Fitting a minibinder to a DUF3558 domain-containing protein

A surface that mixes charged and greasy side chains poses a double problem. A binder has to cover the nonpolar patches while giving a new partner to each polar group it takes away from water. The site studied here, on the DUF3558 domain-containing protein from Nocardia farcinica, was of this kind, with acidic residues and arginines set among leucines and alanines across helices, strands and loops. All structures and binding effects described here were computed rather than measured, so however plausible, they remain predictions.

Target sequence: MRMHRSTAGLVVLLGSIAVASCGSETGPGSSPDAEGSGVTERQICEYAAAQFRDVWGEKRELELLPLQFGSASDRVLGAGGIGVVCQFETGDDLYATLAVRPAKGPVDRGEREVTVAGTPVQVSWSNLIRPHFETVLGDWQGALDIRPANSDETFVSPTDAQAQAGAKVLVTVLERAAS

Starting sequence of the 66-residue minibinder: MIKAILYLKGKEKPITKDIEDYVIQDNKLILKFKDGTEEIYSSYDVESVKRKELGVKIRVPGPEDN

In silico complex, binder last:
């Protein structure tokens, strides 16, 4: 079969696909046969950003910082047993941090519990500059710290709506991770 | 289908591509098109990529980030 490749920018196409392939051409490493359709660390971070927009209501542009151990590699979420930390900025300020990692046990109690689709989410805010959400769903543990949407003001405590929305963001992201 | 906006180093105008998917690997941005073709941008050529529909921009790591 003829392979179509277009060279763009200054990158030289090496006859290539095999160069970086983790599998062979005859049995390409399983395509999306990794569980969850091969959800990568980048994809989960992007999915979280969608929830920040659609559920949390953030309308400003966010910048996702480079993933610390992905030196440009799109690693499958959970590879090596360590998970991902997504860091998002608006302007030059840290806006949100999302961690998704293999579950190690129950999460510690927060100051408040919000249940989303049967999943309890622990919410904390005292002595923090952002509300903190944490939960376990299936094999995944997630934690989210996120600033109030569309605001540069100093955070004090979450409203009921913010607690519900943040919990929903986190559960929705973990459902994607588990799928 | 993804609408990707590429912010190129040394260029003021970004370019937009309609792609099937993209991968960031080995300090490169690899665009994968529906027809099976690919375009590869090194971190020397591309600064960041943004998915238009998500409002999030991702910097392509360079050697200084490794």

Each mutant was made from the best design so far, called the baseline, and compared with it. Mutations always refer to the binder.

The first mutant carried Q25→K, which I'd call neutral for predicted binding to the target. The mutation replaced a neutral amide in the binder's second strand with a positively charged amine. Neither the starting design nor the mutant could be placed reliably on the target, so there were no contacts to compare. The starting design remained the baseline.

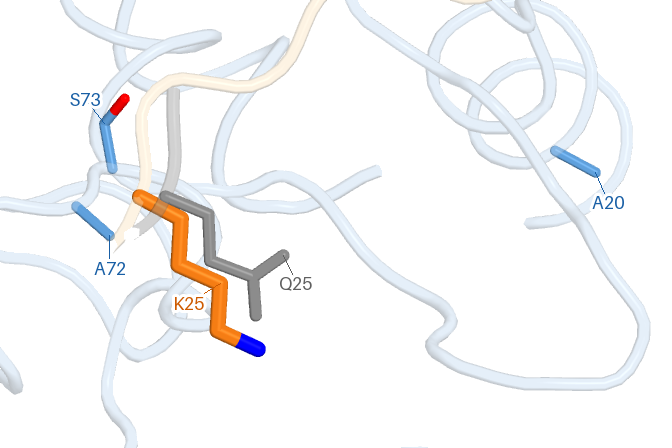
Close-up of Q25→K, with the old side chain in gray, the new one in orange and target residues A20, A72 and S73 in blue. Only one of the repeated predictions is pictured each time, with dashes for its possible hydrogen bonds; the text goes by what most predictions agree on, which may be fewer bonds.

Our calculations indicated that T16→S/I58→M/P61→A disfavored complex formation. These mutations removed a methyl group in the second strand, exchanged a branched side chain for a flexible one in the sixth, and took a proline out of a loop. All three tend to loosen a chain, which may have raised the cost of binding, but neither design had a dependable pose against which to check that idea. The mutations were dropped.

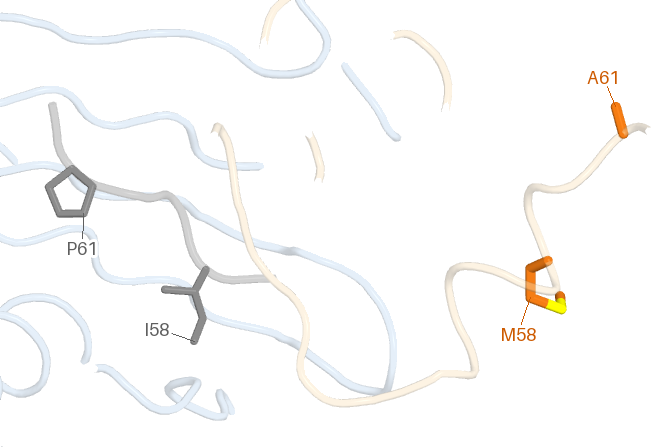
Close-up of I58→M/P61→A, with the old binder laid onto the new pose and no target residue near enough to draw.

D26→V, in a binder loop, was predicted to disfavor binding. Aspartate often suits tight turns, whereas valine is greasy and prefers an extended backbone, so the loop may have accommodated it poorly. The pose was uncertain both before and after, leaving no contacts to explain the result, and the baseline stayed as it was.

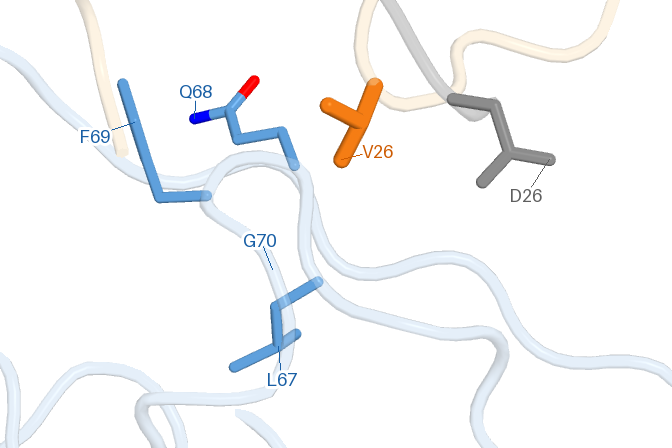
D26→V beside target residues L67, Q68, F69 and G70, with the old binder laid onto the new pose.

Predicted binding strength for the D26→N/K52→P/N66→Q mutant was far higher than for the baseline. With these three loop mutations, the binder settled into a defined position. Binder N26 made a hydrogen bond involving backbone with target S73, binder Q66 grazed target G70, and binder P52 had no lasting contact. Proline restricts the backbone and might have helped without touching the target, by shaping the loop that leads into the sixth strand. Because the mutations came together, however, none could be given the credit. All three were carried into the new baseline.

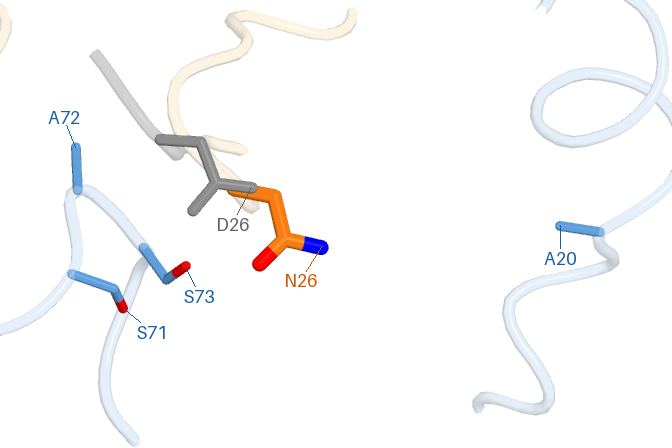
D26→N with target residues A20, S71, A72 and S73.

I'd call the next mutant, N27→Y/I58→Y/Q66→M, a heavy loser for predicted binding. In the baseline, binder N27 rested against target A72, and I58 in the binder's sixth strand lay against target E46 and L64. The terminal Q66 made only its glancing contact. After mutation, the binder no longer had a reliable placement. One or both tyrosine rings may have been too bulky for spaces that suited smaller side chains, though neither was tested alone. The set was discarded.

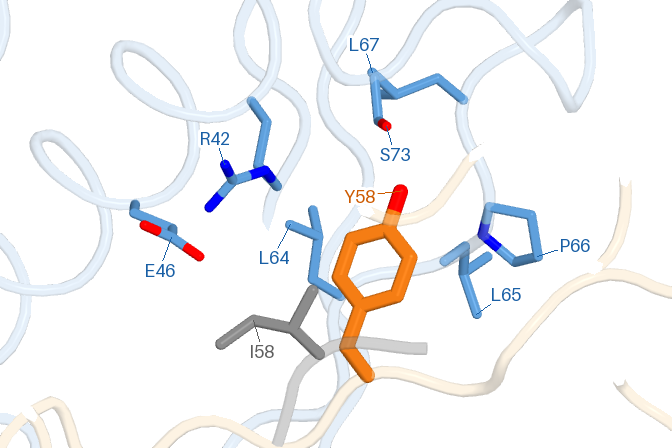
I58→Y among target residues including R42, E46, L64 and P66.

The calculations indicated that L54→D strongly disfavored complex formation. Binder L54, in the loop just before the sixth strand, had leaned on E46 in a target helix, and with aspartate there the pose became uncertain. A glutamate has nonpolar methylene groups that a leucine can cover. Aspartate probably gave up that packing while bringing one negative charge close to another, a reminder that a charged target residue can be well served by a hydrophobic neighbor. L54 was kept.

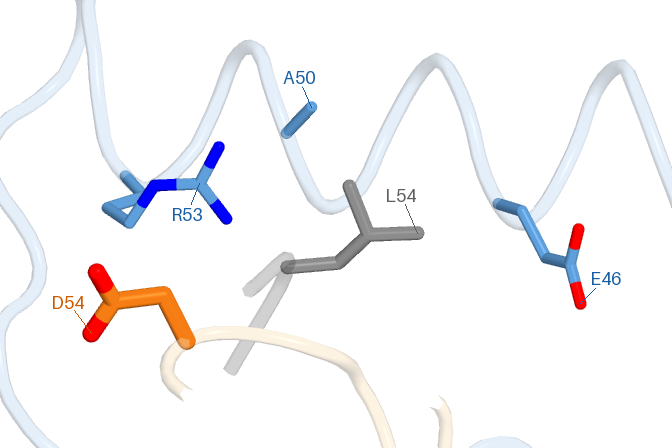
L54→D with target residues E46, A50 and R53.

Within the binding region, Y22→F/I24→L/K57→D was predicted to weaken binding greatly. Binder Y22 had packed against and hydrogen-bonded to target R42 and E46. Binder I24 had paired its backbone with that of target D74, and binder K57 had done likewise with target L62 and L64. The mutant sat in a different pose, where F22 and L24 made hydrogen bonds involving backbone with target Q87, L24 touched target V85, and D57 made a similar bond with target R101.

Phenylalanine lacks the hydroxyl that lets a tyrosine side chain form hydrogen bonds, and aspartate is a poor strand former that would also have lain near target E63. Either could have undermined the earlier pose, as could the altered branching at binder position 24. None was retained.

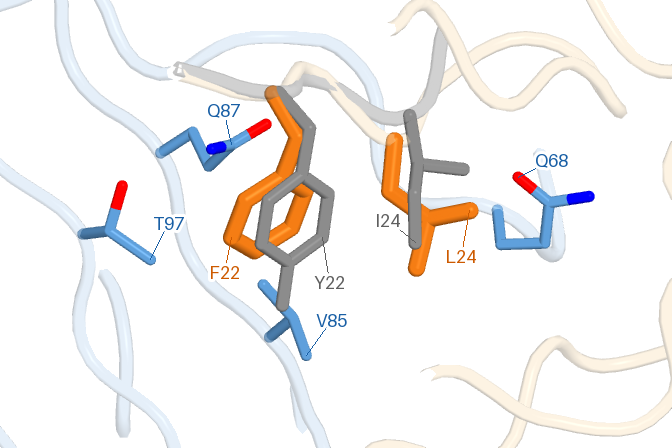
Y22→F/I24→L with target residues Q68, V85, Q87 and T97, the old binder laid onto the new pose.

For D45→I/L54→I/G55→V, computed binding strength was far below that of the baseline. Binder D45 had made no regular contact, but L54 had covered target E46, and G55 had bonded backbone to backbone with target L62. The mutant found no convincing pose. Isoleucine and valine both branch close to the main chain, and placing them side by side may have crowded the point where the binder's sixth strand met the target strand. The baseline was unchanged.

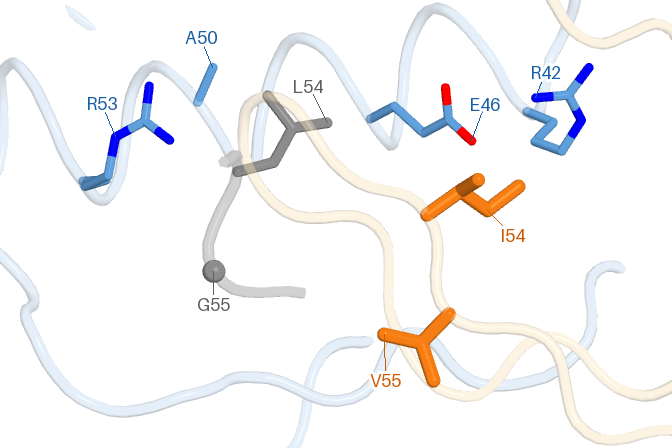
L54→I/G55→V laid onto the earlier pose, with target residues R42, E46, A50 and R53.

I'd call I24→E a loser by a wide margin for predicted binding. The hydrogen bonds between binder I24 and target D74 had involved backbone, which might suggest that any side chain would serve, yet the glutamate mutant could not be placed with confidence. The new carboxylate may have been repelled by D74, or the isoleucine may have been needed to hold the second strand in shape. I24 stayed.

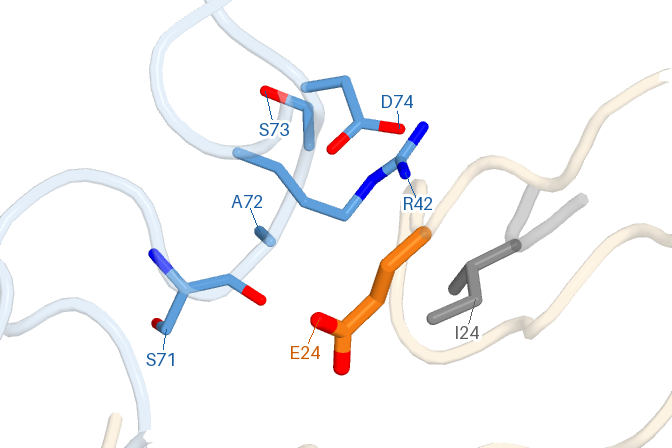
I24→E with target residues R42, S71, A72, S73 and D74.

Our calculations indicated that Q25→L sharply disfavored complex formation. Binder Q25 had only brushed target A72 and S73, and leucine made no persistent contact, so the contacts did little to explain so large an effect. A polar side chain may be preferable here. That would fit the neutral result for lysine, although lysine was tried in a design with no defined pose to lose. Glutamine was retained.

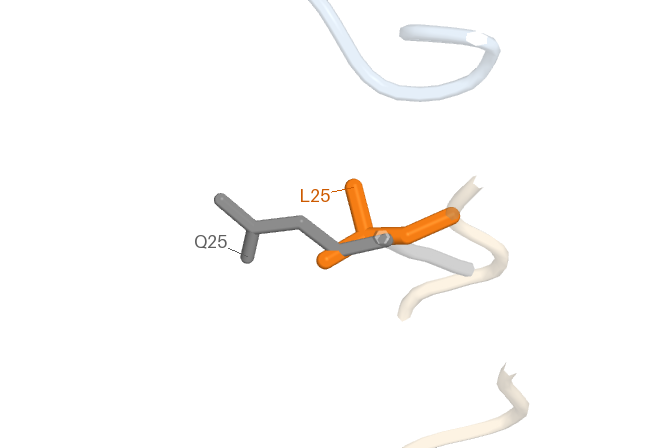
Q25→L, with the old binder laid onto the new pose and no target residue within drawing distance.

D18→Q/Q25→V/N27→V, in the second strand and the loop after it, strongly disfavored binding in the model. Binder D18 had no steady partner on the target, while Q25 had skimmed target A72 and S73, and N27 had packed against A72. No trustworthy pose remained after mutation. The result was consistent with this turn and its approach preferring polar residues, but it did not separate the three mutations, and all were dropped.

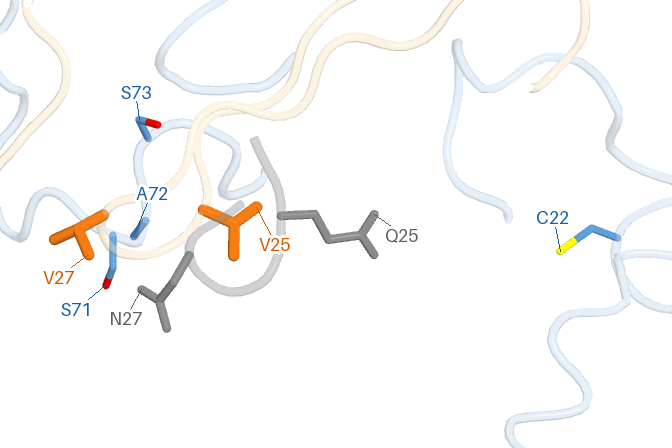
Q25→V/N27→V with target residues C22, S71, A72 and S73.

Modelled binding strength for D21→S/N26→D/V60→F was higher than for the baseline. The pose shifted, and binder D26 kept the hydrogen bond to target S73 while adding a backbone-to-backbone bond with target A72. Binder F60 lightly touched target P66, where valine had made no steady contact. Binder position 21 stayed out of contact, and binder E39 lost its packing against target R2.

The extra backbone bond may have helped, though no mutation was isolated. Position 26 had now returned to its starting aspartate, showing that asparagine was not required there for a defined pose. This mutant became the baseline.

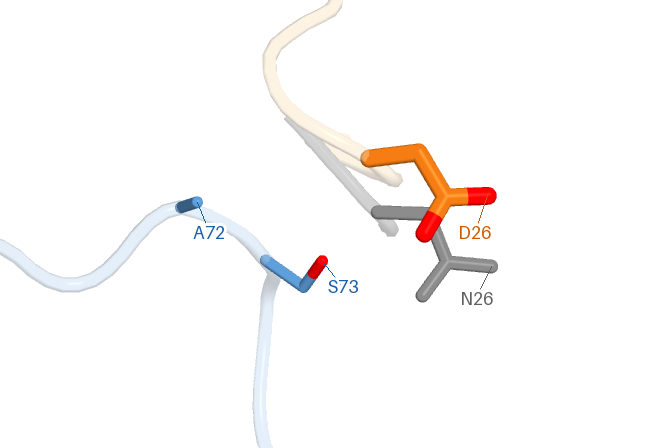
N26→D with target residues A72 and S73.

I'd call E53→D a winner for predicted binding. The mutation shortened a binder loop side chain by one methylene group and preserved its negative charge. Both versions made a hydrogen bond involving backbone with target R53, so that contact did not account for the gain. The pose shifted, and aspartate may have favored a loop shape that seated the neighboring strand better. D53 was carried forward in the baseline.

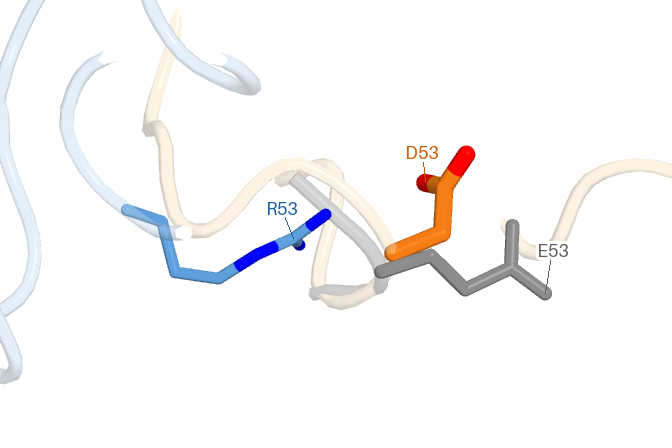
E53→D beside target R53, with the old binder laid onto the new pose.

The calculations indicated that L54→D/V56→K/K57→D greatly disfavored complex formation. Binder V56 had nestled among target A49, L62, E63 and F88, flanked by binder L54 against target E46 and the backbone bonds from binder K57 to target L62 and L64. The mutant had no reliable pose. Burying lysine in a largely nonpolar patch should be costly, but L54→D had already been very damaging alone, so the share of the other two mutations was unknown. The baseline stood.

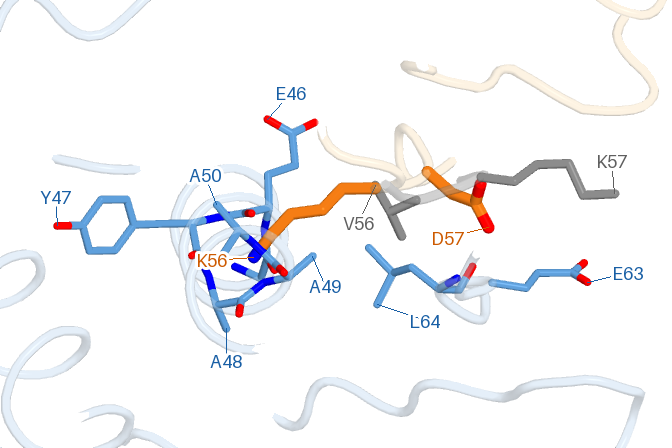
V56→K/K57→D laid onto the earlier pose, with target residues including E46, A49, E63 and L64.

N27→I/K32→I/G55→K was predicted to disfavor binding severely. Binder I27 preserved the backbone bond to target A72 but lost the packing that asparagine had provided, and position 32 in the third strand had no steady contact in either form. Binder K55 kept its backbone bond to target L62 and added a hydrogen bond to the backbone of target K59. In the shifted pose, binder F33 and E39 also packed against target R2, with E39 forming a salt bridge.

New contacts were thus no guarantee of a better design. As with valine earlier, a side chain at binder position 55 may have disturbed a close fit that glycine allowed, though both replacements came with other mutations. The set was not kept.

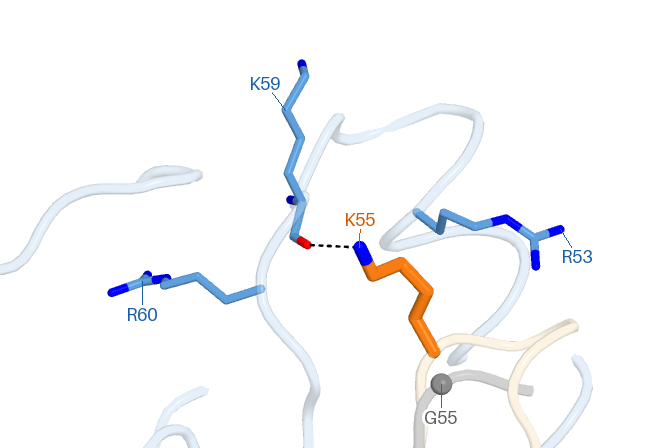
G55→K with target residues R53, K59 and R60.

The best design overall was therefore the baseline reached with E53→D. It differed from the start by D21→S/K52→P/E53→D/V60→F/N66→Q, ranked far above it in predicted binding, and had a confidently modelled interface.

Final sequence: MIKAILYLKGKEKPITKDIESYVIQDNKLILKFKDGTEEIYSSYDVESVKRPDLGVKIRFPGPEDQ

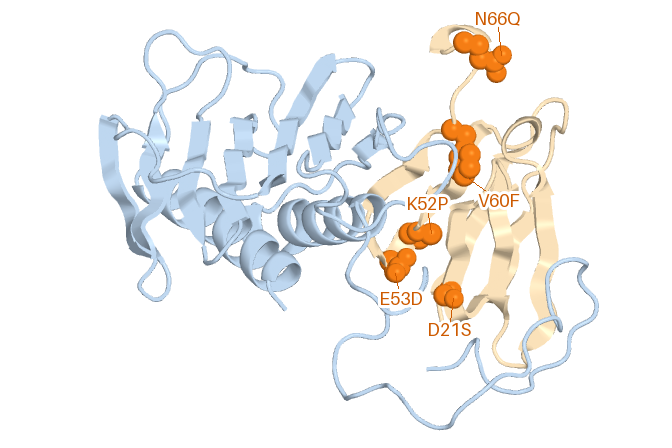
The whole final complex, with the target in pale blue, the binder in pale orange and the side chains that differ from the start as orange spheres.

The predictions favored a binder whose sixth strand paired with the target, using the backbones of G55, K57 and R59 to bond with target L62 and L64. Nonpolar binder side chains lined this stretch, with L54 against target E46, V56 in the patch around target A49 and F88, I58 against target E46 and L64, and P61 against target P66 and S71. Positive binder side chains met the target's glutamates, K50 pairing with E61, R51 with E46, and R59 with E63 and E89, although these salt bridges were never probed by mutation.

A second group of contacts joined binder Y22 to target R42 and E46, and binder I24, D26 and N27 to the target loop from A72 to D74, largely through backbone bonds. Binder I40 added packing against target V12. On the binder, the predictions favored keeping tyrosine at 22, isoleucine at 24, polar residues from 25 to 27 and glycine at 55, and they preferred aspartate to glutamate at 53. The clearest things to avoid were a negative charge at 24 or 54 and leucine at 25, each very costly alone, along with the smaller penalty of valine at 26. Combined mutants argued more tentatively against greasy or bulky replacements at 27, a charge at 56, aspartate at 57 and an aromatic ring at 58.